The starting design is a nanobody that lies across two helices and the adjoining loops of an archaeal ArnR1-like winged helix-turn-helix domain. All structures here are predictions, and every effect on binding is inferred from those models rather than measured.

Target sequence: MTNFAEKYLKDTLKAIYSFGSNLITVRRIRTYLRIKGSDRSKISLISRSLKLLERDGFLKRNGSRNPMSYKIVFLKEELTIPEIVFCIMKEKKISR

Starting nanobody, numbered sequentially along the chain: QVQLVESGGGLVRPGGSLRLSCAASGSTFLFILMGWYRQAPGKQRELVARILSDGGTRYADSVKGRFTISRDNAKNAVYLQMNSLKPEDTAVYYCNALYSGGALLNYWGQGTQVTVSS

Predicted complex (target, then binder):
Amino acid sequence: MTNFAEKYLKDTLKAIYSFGSNLITVRRIRTYLRIKGSDRSKISLISRSLKLLERDGFLKRNGSRNPMSYKIVFLKEELTIPEIVFCIMKEKKISR
Amino acid sequence: QVQLVESGGGLVRPGGSLRLSCAASGSTFLFILMGWYRQAPGKQRELVARILSDGGTRYADSVKGRFTISRDNAKNAVYLQMNSLKPEDTAVYYCNALYSGGALLNYWGQGTQVTVSS
């Protein structure tokens, strides 16, 4: 994973941790990060971050496809952002 | 089929020490995070200490300098050395282990009682 991809994973998690509700969409994250809807490359990095979090079980899809939405499946007070990033990055490096 | 089994709890006087152990069985994978939580009667369960597979640690402020977490990756085991115990450390202590890979698998032991009393 590139430094750019890791940065967006961290920023995506910061946005998720700021939300008062368990409704997570690219649009909510983009708005929090002040990323324009026309910035396709940054939006793609947010989408990749959400897919990584889903892949490793930190998010679950709500079944909606327009827009795609997710929910957290853990308690925010029990996991820190650095711990989640460690889990995502360690699994990718080990390939297990 | 994963089971976490705690040991090492008991009754100890203030200022004393205890060592908690927790071994995982039935697992073919290394847990990314292992740790200890505690719950006193009438209170919410709180983090005591966590340790990452690379050895990185995090402690609750109330136990820093008194408790030390460690792990043995070959045994899939985690330990908590508790020194300078105080009555407020009295609680049931729970082992916790987290695996993340395709699903978030969060395992808990049944708990071991620690009682600090004169």

CDR1 and CDR2 cover the target helix carrying Glu83, Phe86 and Cys87, while CDR3 reaches the target's Arg55, Gly57 and Phe58. The nanobody's Arg45, in the framework, and Arg58, in CDR2, form salt bridges with the target's Glu78 and Glu83, respectively.

The first variant is p.Leu33Ala, at a CDR1 leucine that rests against the target's Glu83. It comes out behind the starting design in the prediction. No reliable pose emerges, so the cause is uncertain, though a methyl group may leave too much space unfilled.

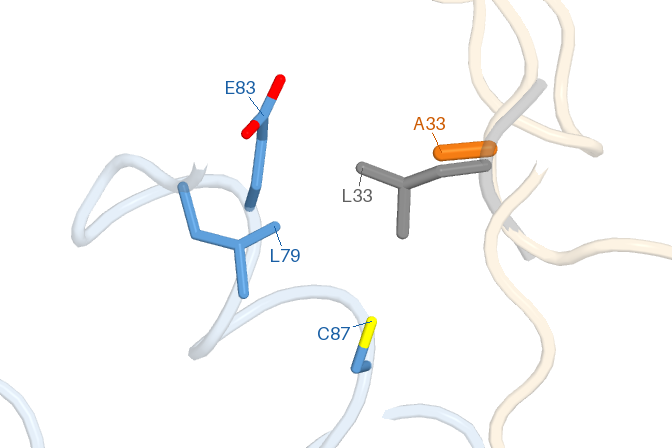
The p.Leu33Ala site beside target Leu79, Glu83 and Cys87, with the old side chain gray, the new one orange and target residues blue. Each close-up shows one of several predicted models, with close polar atoms joined by dashes; the discussion ignores those that don't recur across predictions.

Next, p.Leu98Asp and p.Leu104His change CDR3 together. The nanobody's Leu98 only grazes target Leu79 and Cys87, whereas its Leu104 lies on target Gly57 and Phe58. The predicted effect is strongly negative, and the model cannot place the binder with confidence. Polar groups probably suit this greasy patch poorly, but the two swaps cannot be judged separately.

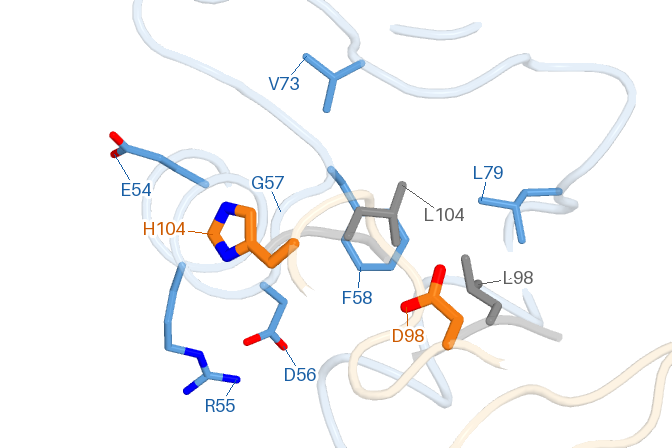
The p.Leu98Asp and p.Leu104His swaps near target Asp56, Gly57, Phe58 and Leu79.

In CDR2, p.Asp54Arg reverses the charge of a residue that packs against the target's Phe86. This is expected to hurt. The pose is unreliable, but a long positive side chain might be unwelcome near the target's Lys90.

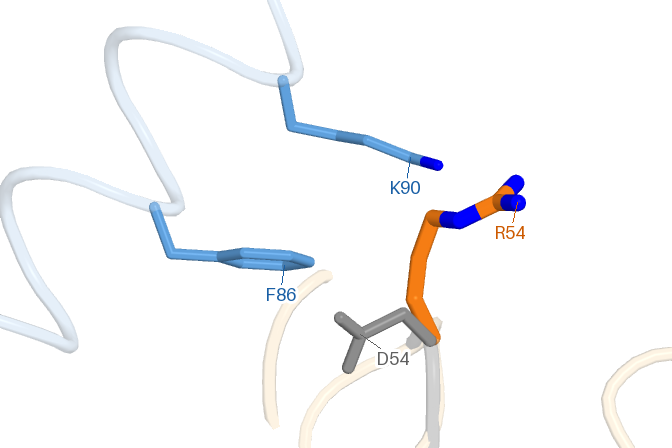
The p.Asp54Arg variant laid onto the earlier design's pose, with target Phe86 and Lys90.

The pair p.Leu33Arg and p.Ser100Leu replaces the leucine on target Glu83 and a CDR3 serine on target Phe58. It falls far behind in the prediction, with no dependable pose. Both new side chains are larger, and either could crowd the interface.

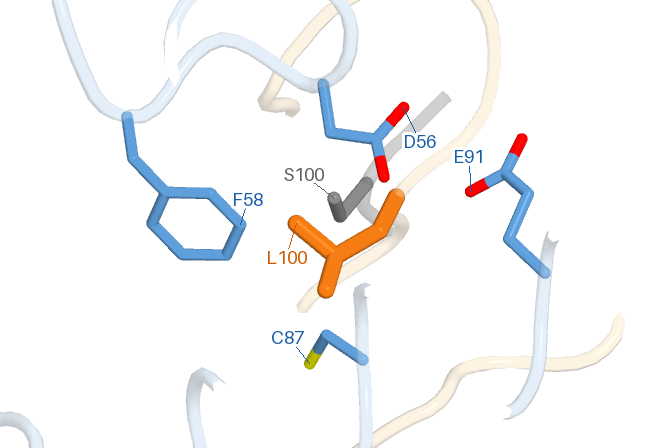
The p.Ser100Leu swap, with the variant laid onto the earlier design's pose, near target Asp56, Phe58, Cys87 and Glu91.

With p.Ser100Asn, only the serine against target Phe58 changes. The predicted effect is negative, and the placement is again uncertain. Asparagine keeps the polarity but adds bulk, which suggests that room is limited.

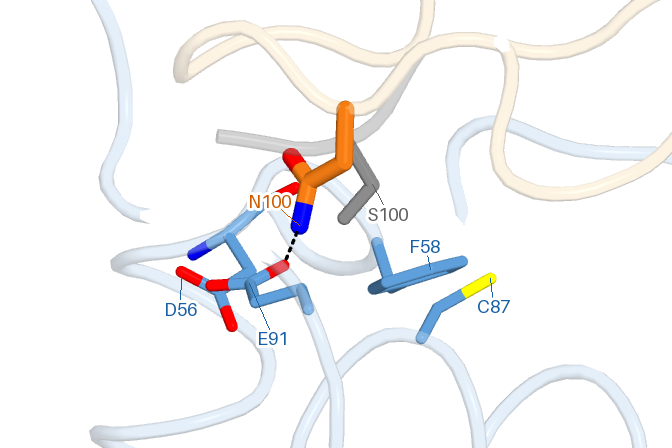
The p.Ser100Asn swap among target Asp56, Phe58, Cys87 and Glu91.

The swap p.Leu33Tyr puts an aromatic ring where leucine meets the target's Glu83. This variant comes out behind in the prediction and has no trustworthy pose. Since shrinking and enlarging the residue both cost something, leucine's size and shape seem to fit the space.

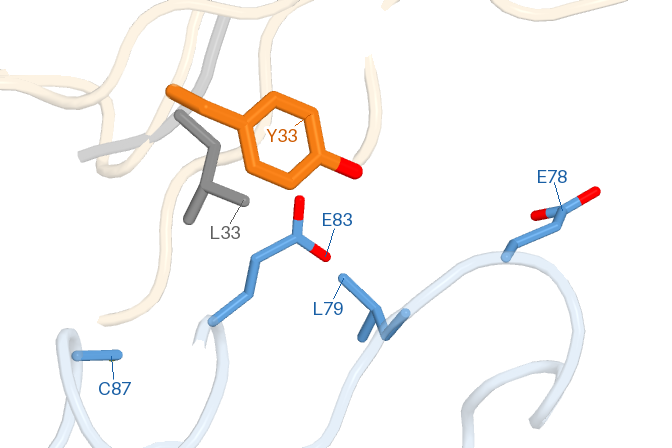
The p.Leu33Tyr swap near target Glu78, Leu79, Glu83 and Cys87.

Still on the starting design, p.Arg50Lys is combined with p.Gly101Lys. The CDR2 arginine hydrogen-bonds to the backbone of target Glu78, and the CDR3 glycine just brushes target Arg55 and Asp56. The pair comes out ahead in the prediction and becomes the best design so far. The binder's Lys50 keeps the backbone bond and adds a salt bridge to target Glu83, although its Leu33 loses contact with that glutamate. The new Lys101 reaches the target's Glu91 and Ser95. Either lysine could account for the gain.

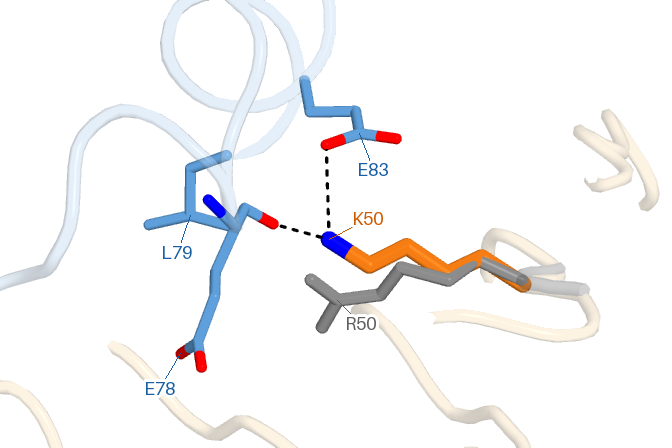
The p.Arg50Lys swap beside target Glu78, Leu79 and Glu83.

On this new background, p.Leu52Ile alters a CDR2 contact with target Phe86, while p.Lys101Arg replaces the lysine on target Glu91 and Ser95. Together they are expected to hurt. The isoleucine still meets the phenylalanine, but the arginine only skims target Asp56 and Lys93. Elsewhere, binder Leu33 gains target Cys87 and binder Ile32 loses target Lys90. Looser packing may be responsible, though neither swap is isolated.

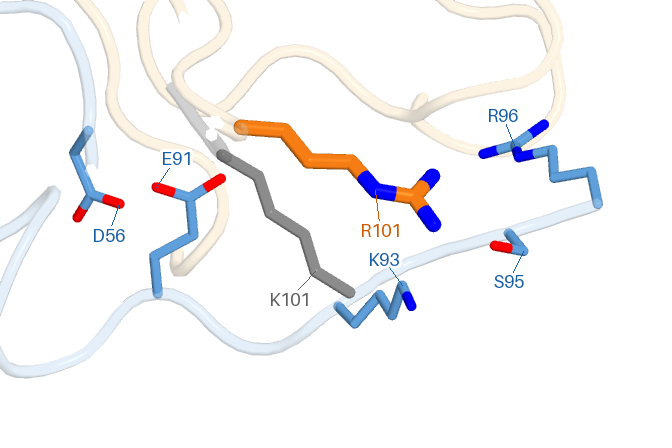
The p.Lys101Arg swap near target Asp56, Glu91, Lys93 and Ser95.

Next, p.Ser100Ala removes the hydroxyl from the serine on target Phe58. The predicted effect is neutral, and the swap is not kept. Alanine packs on both Phe58 and Cys87 of the target, and the binder's Tyr37 and Gly102 gain hydrogen bonds to target Glu78 and Asp56. These additions bring no net benefit, but the hydroxyl appears dispensable.

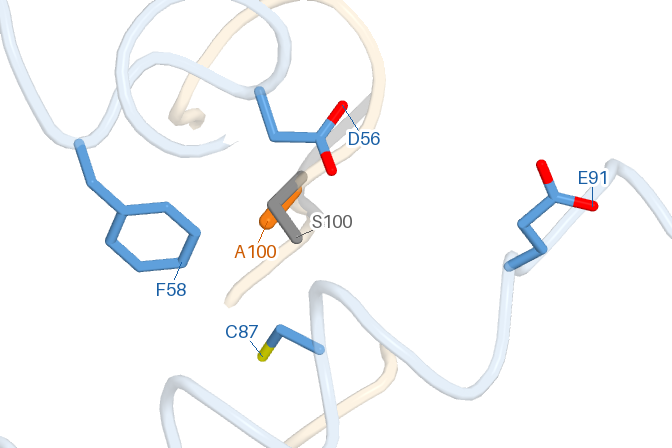
The p.Ser100Ala swap near target Asp56, Phe58, Cys87 and Glu91.

Two rings enter CDR3 with p.Leu98Phe and p.Gly102Phe. The leucine has only glancing contact with target Leu79 and Cys87, and the glycine makes a main-chain hydrogen bond with target Arg55. The variant comes out level in the prediction and is set aside. The binder's Phe98 packs on target Phe58 and Cys87, and its Phe102 keeps the main-chain bond, so the extra bulk seems to be accommodated without reward.

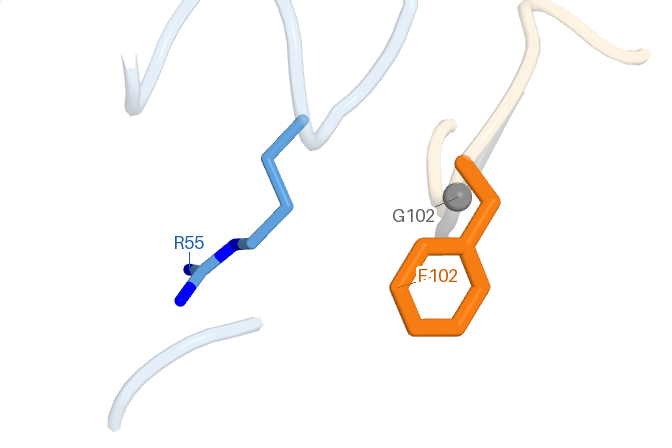
The p.Gly102Phe swap next to target Arg55.

In CDR1, p.Ile32Asp replaces an isoleucine that by now touches the target's Phe86, Cys87, Lys90, Glu91 and Ile94. The predicted effect is large and positive, making this the best design so far. Aspartate gives up most of that packing, but keeps target Cys87 and forms a salt bridge with target Lys92. The binder's Leu33 and Leu98 also settle onto target Cys87 and Leu79. A negative charge probably suits the target's lysine-rich tail better than a hydrocarbon does.

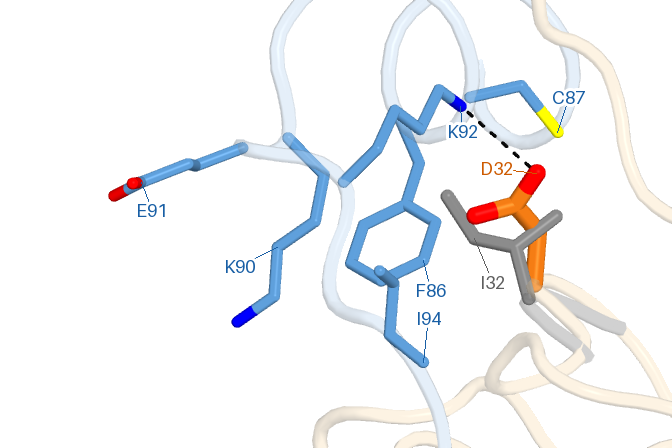
The p.Ile32Asp swap with target Phe86, Cys87, Lys90, Glu91, Lys92 and Ile94.

With the aspartate carried forward, p.Lys50Arg and p.Arg58His change both CDR2 residues that form salt bridges with target Glu83, the lysine also bonding to the backbone of target Glu78. The variant comes out behind in the prediction. Arginine reproduces the lysine's contacts, whereas histidine finds no stable partner. That points toward the lost salt bridge, without proving it.

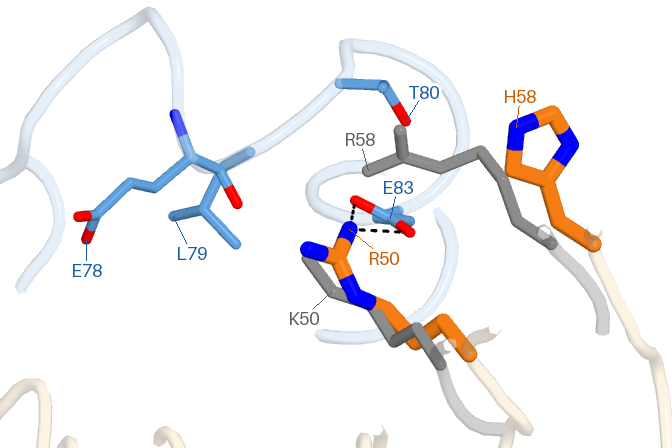
The p.Lys50Arg and p.Arg58His swaps near target Glu78, Thr80 and Glu83.

The reversion p.Lys101Gly removes a side chain that now lies against the target's Lys92. It is expected to make little difference, and the lysine stays. Glycine hardly reaches target Asp56, but the binder's Ser100 gains a bond to that residue's backbone and packing on target Cys87. These may compensate, or the lysine may contribute little here.

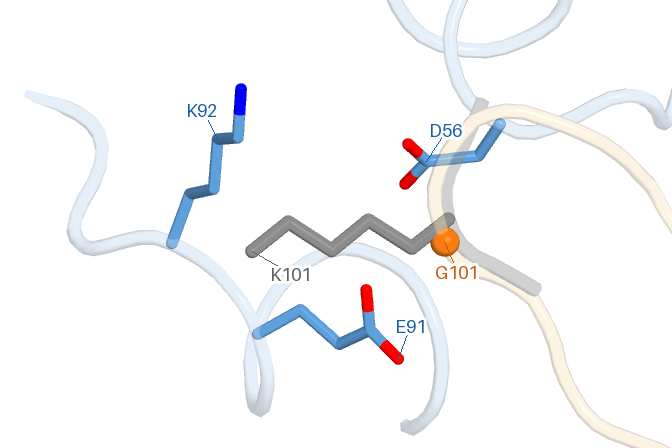
The p.Lys101Gly swap near target Asp56, Glu91 and Lys92.

Then p.Ser100Tyr replaces a serine that now packs on target Asp56 and Phe58 and bonds through its backbone to target Lys92. This is expected to hurt badly. Tyrosine hydrogen-bonds to target Asp56 and touches target Cys87 and Ile88, but loses the phenylalanine and the backbone bond. The ring probably pushes CDR3 out of a tight seat.

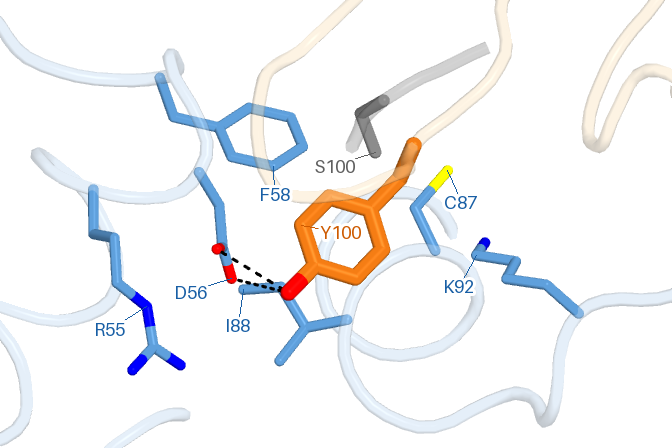
The p.Ser100Tyr swap among target Asp56, Phe58, Cys87, Ile88 and Lys92.

The swap p.Ser100Arg starts from the same serine and the same contacts. It comes out far behind in the prediction. Arginine makes salt bridges with target Asp56 and Glu91 and bonds to the backbone of target Cys87, yet the link to target Lys92 disappears. Even well-matched charges apparently cannot pay for bulk here.

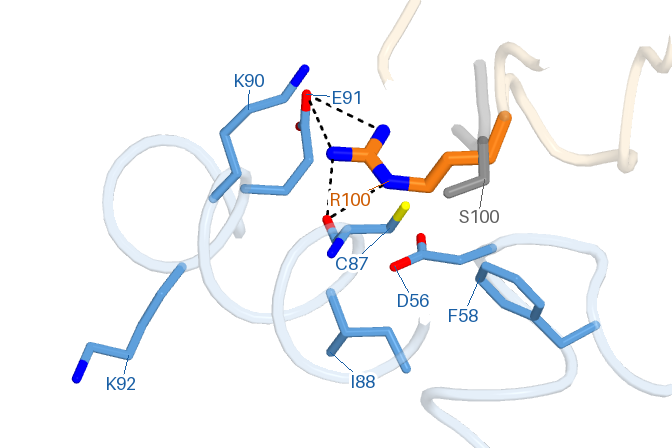
The p.Ser100Arg swap with target Asp56, Phe58, Cys87, Glu91 and Lys92.

In CDR1, p.Thr28Ile changes a threonine that scarcely meets the target's last residues, Ile94, Ser95 and Arg96. The predicted effect is negligible, and threonine is retained. Isoleucine packs on target Ile94 and makes a main-chain bond with target Ser95, but contacts with a probably mobile chain end may be worth little.

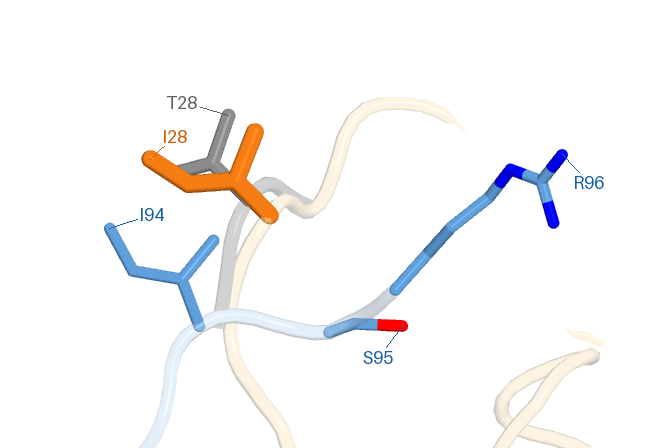
The p.Thr28Ile swap beside target Ile94, Ser95 and Arg96.

With p.Arg58Tyr, the only change is to the CDR2 arginine paired with target Glu83. The predicted effect is negative. Like histidine, tyrosine makes no lasting contact, which strengthens the case for a long, positively charged side chain here.

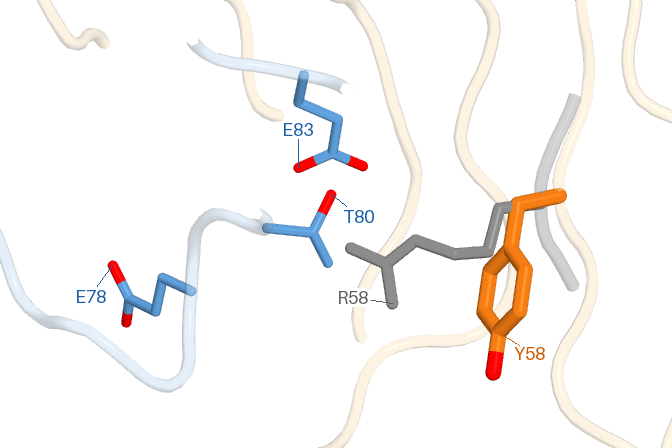
The p.Arg58Tyr swap near target Glu78, Thr80 and Glu83.

The combination of p.Asp32Ser and p.Lys101Gly replaces the aspartate that touches target Cys87 and pairs with target Lys92, along with the lysine resting on that same Lys92. It comes out behind in the prediction. Neither new residue does more than graze the target, and binder Leu33 loses target Cys87. Because the glycine was neutral alone, losing the aspartate is the likelier cause.

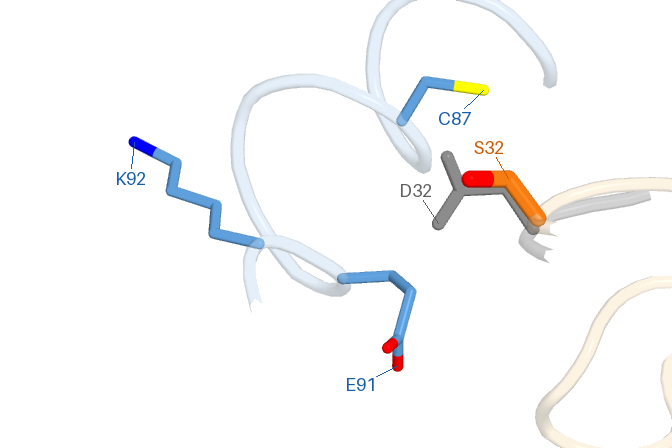
The p.Asp32Ser swap near target Cys87, Glu91 and Lys92.

Now p.Ser100Ala is made on the design carrying Asp32, where the serine touches target Asp56 and Phe58 and bonds through its backbone to target Lys92. The swap is expected to help, and it is kept. Alanine preserves the phenylalanine contact and the backbone bond while dropping the packing on target Asp56. The contacts do not fully explain the gain, but a methyl group may fit this cramped spot better once the target's tail is held close. The same swap was neutral earlier, so its value seems to depend on its neighbours.

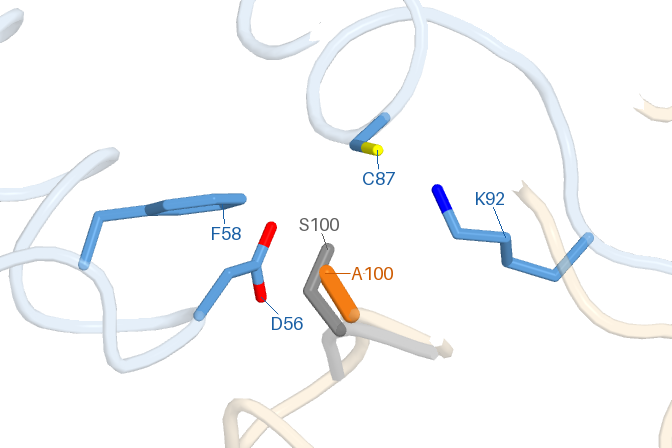
The p.Ser100Ala swap with target Asp56, Phe58, Cys87 and Lys92.

That variant is the best overall. It carries p.Ile32Asp, p.Arg50Lys, p.Ser100Ala and p.Gly101Lys, has a confidently modelled interface, and comes out far ahead of the start in the prediction.

Final nanobody: QVQLVESGGGLVRPGGSLRLSCAASGSTFLFDLMGWYRQAPGKQRELVAKILSDGGTRYADSVKGRFTISRDNAKNAVYLQMNSLKPEDTAVYYCNALYAKGALLNYWGQGTQVTVSS

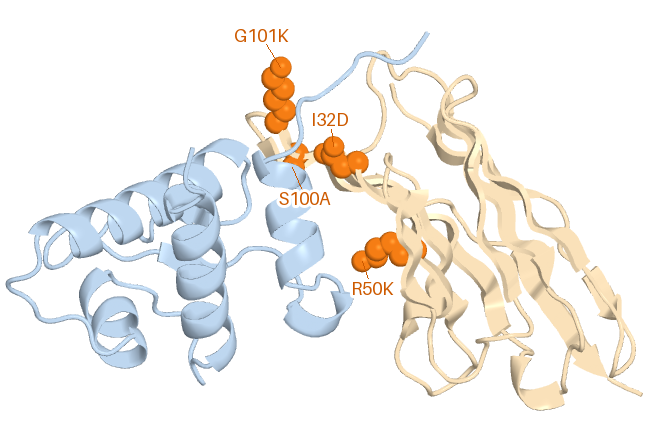
The final complex, with the target pale blue, the binder pale orange and the side chains that differ from the start shown as orange spheres.

For this target, the predictions favor charge pairing around a snug hydrophobic centre. The binder does best with aspartate at position 32, facing target Lys92, and with positive side chains at 50 and 58, facing target Glu83, while its Arg45 pairs with target Glu78 throughout the best designs' lineage from start to finish. Between these, binder leucines at 33, 52, 98 and 104 cover the target's Cys87, Phe86, Leu79 and Phe58, although only Leu33 is tested alone. Binder position 100 needs a very small residue, preferably alanine, against target Phe58, whereas 28 and 101 look more forgiving.

The models argue against anything larger than serine at binder position 100, shrinking or enlarging Leu33, arginine at 54, rings at 58, and making 98 and 104 polar together. Extra contacts alone are a poor guide, since the largest predicted gain comes from trading broad packing for a well-placed charge.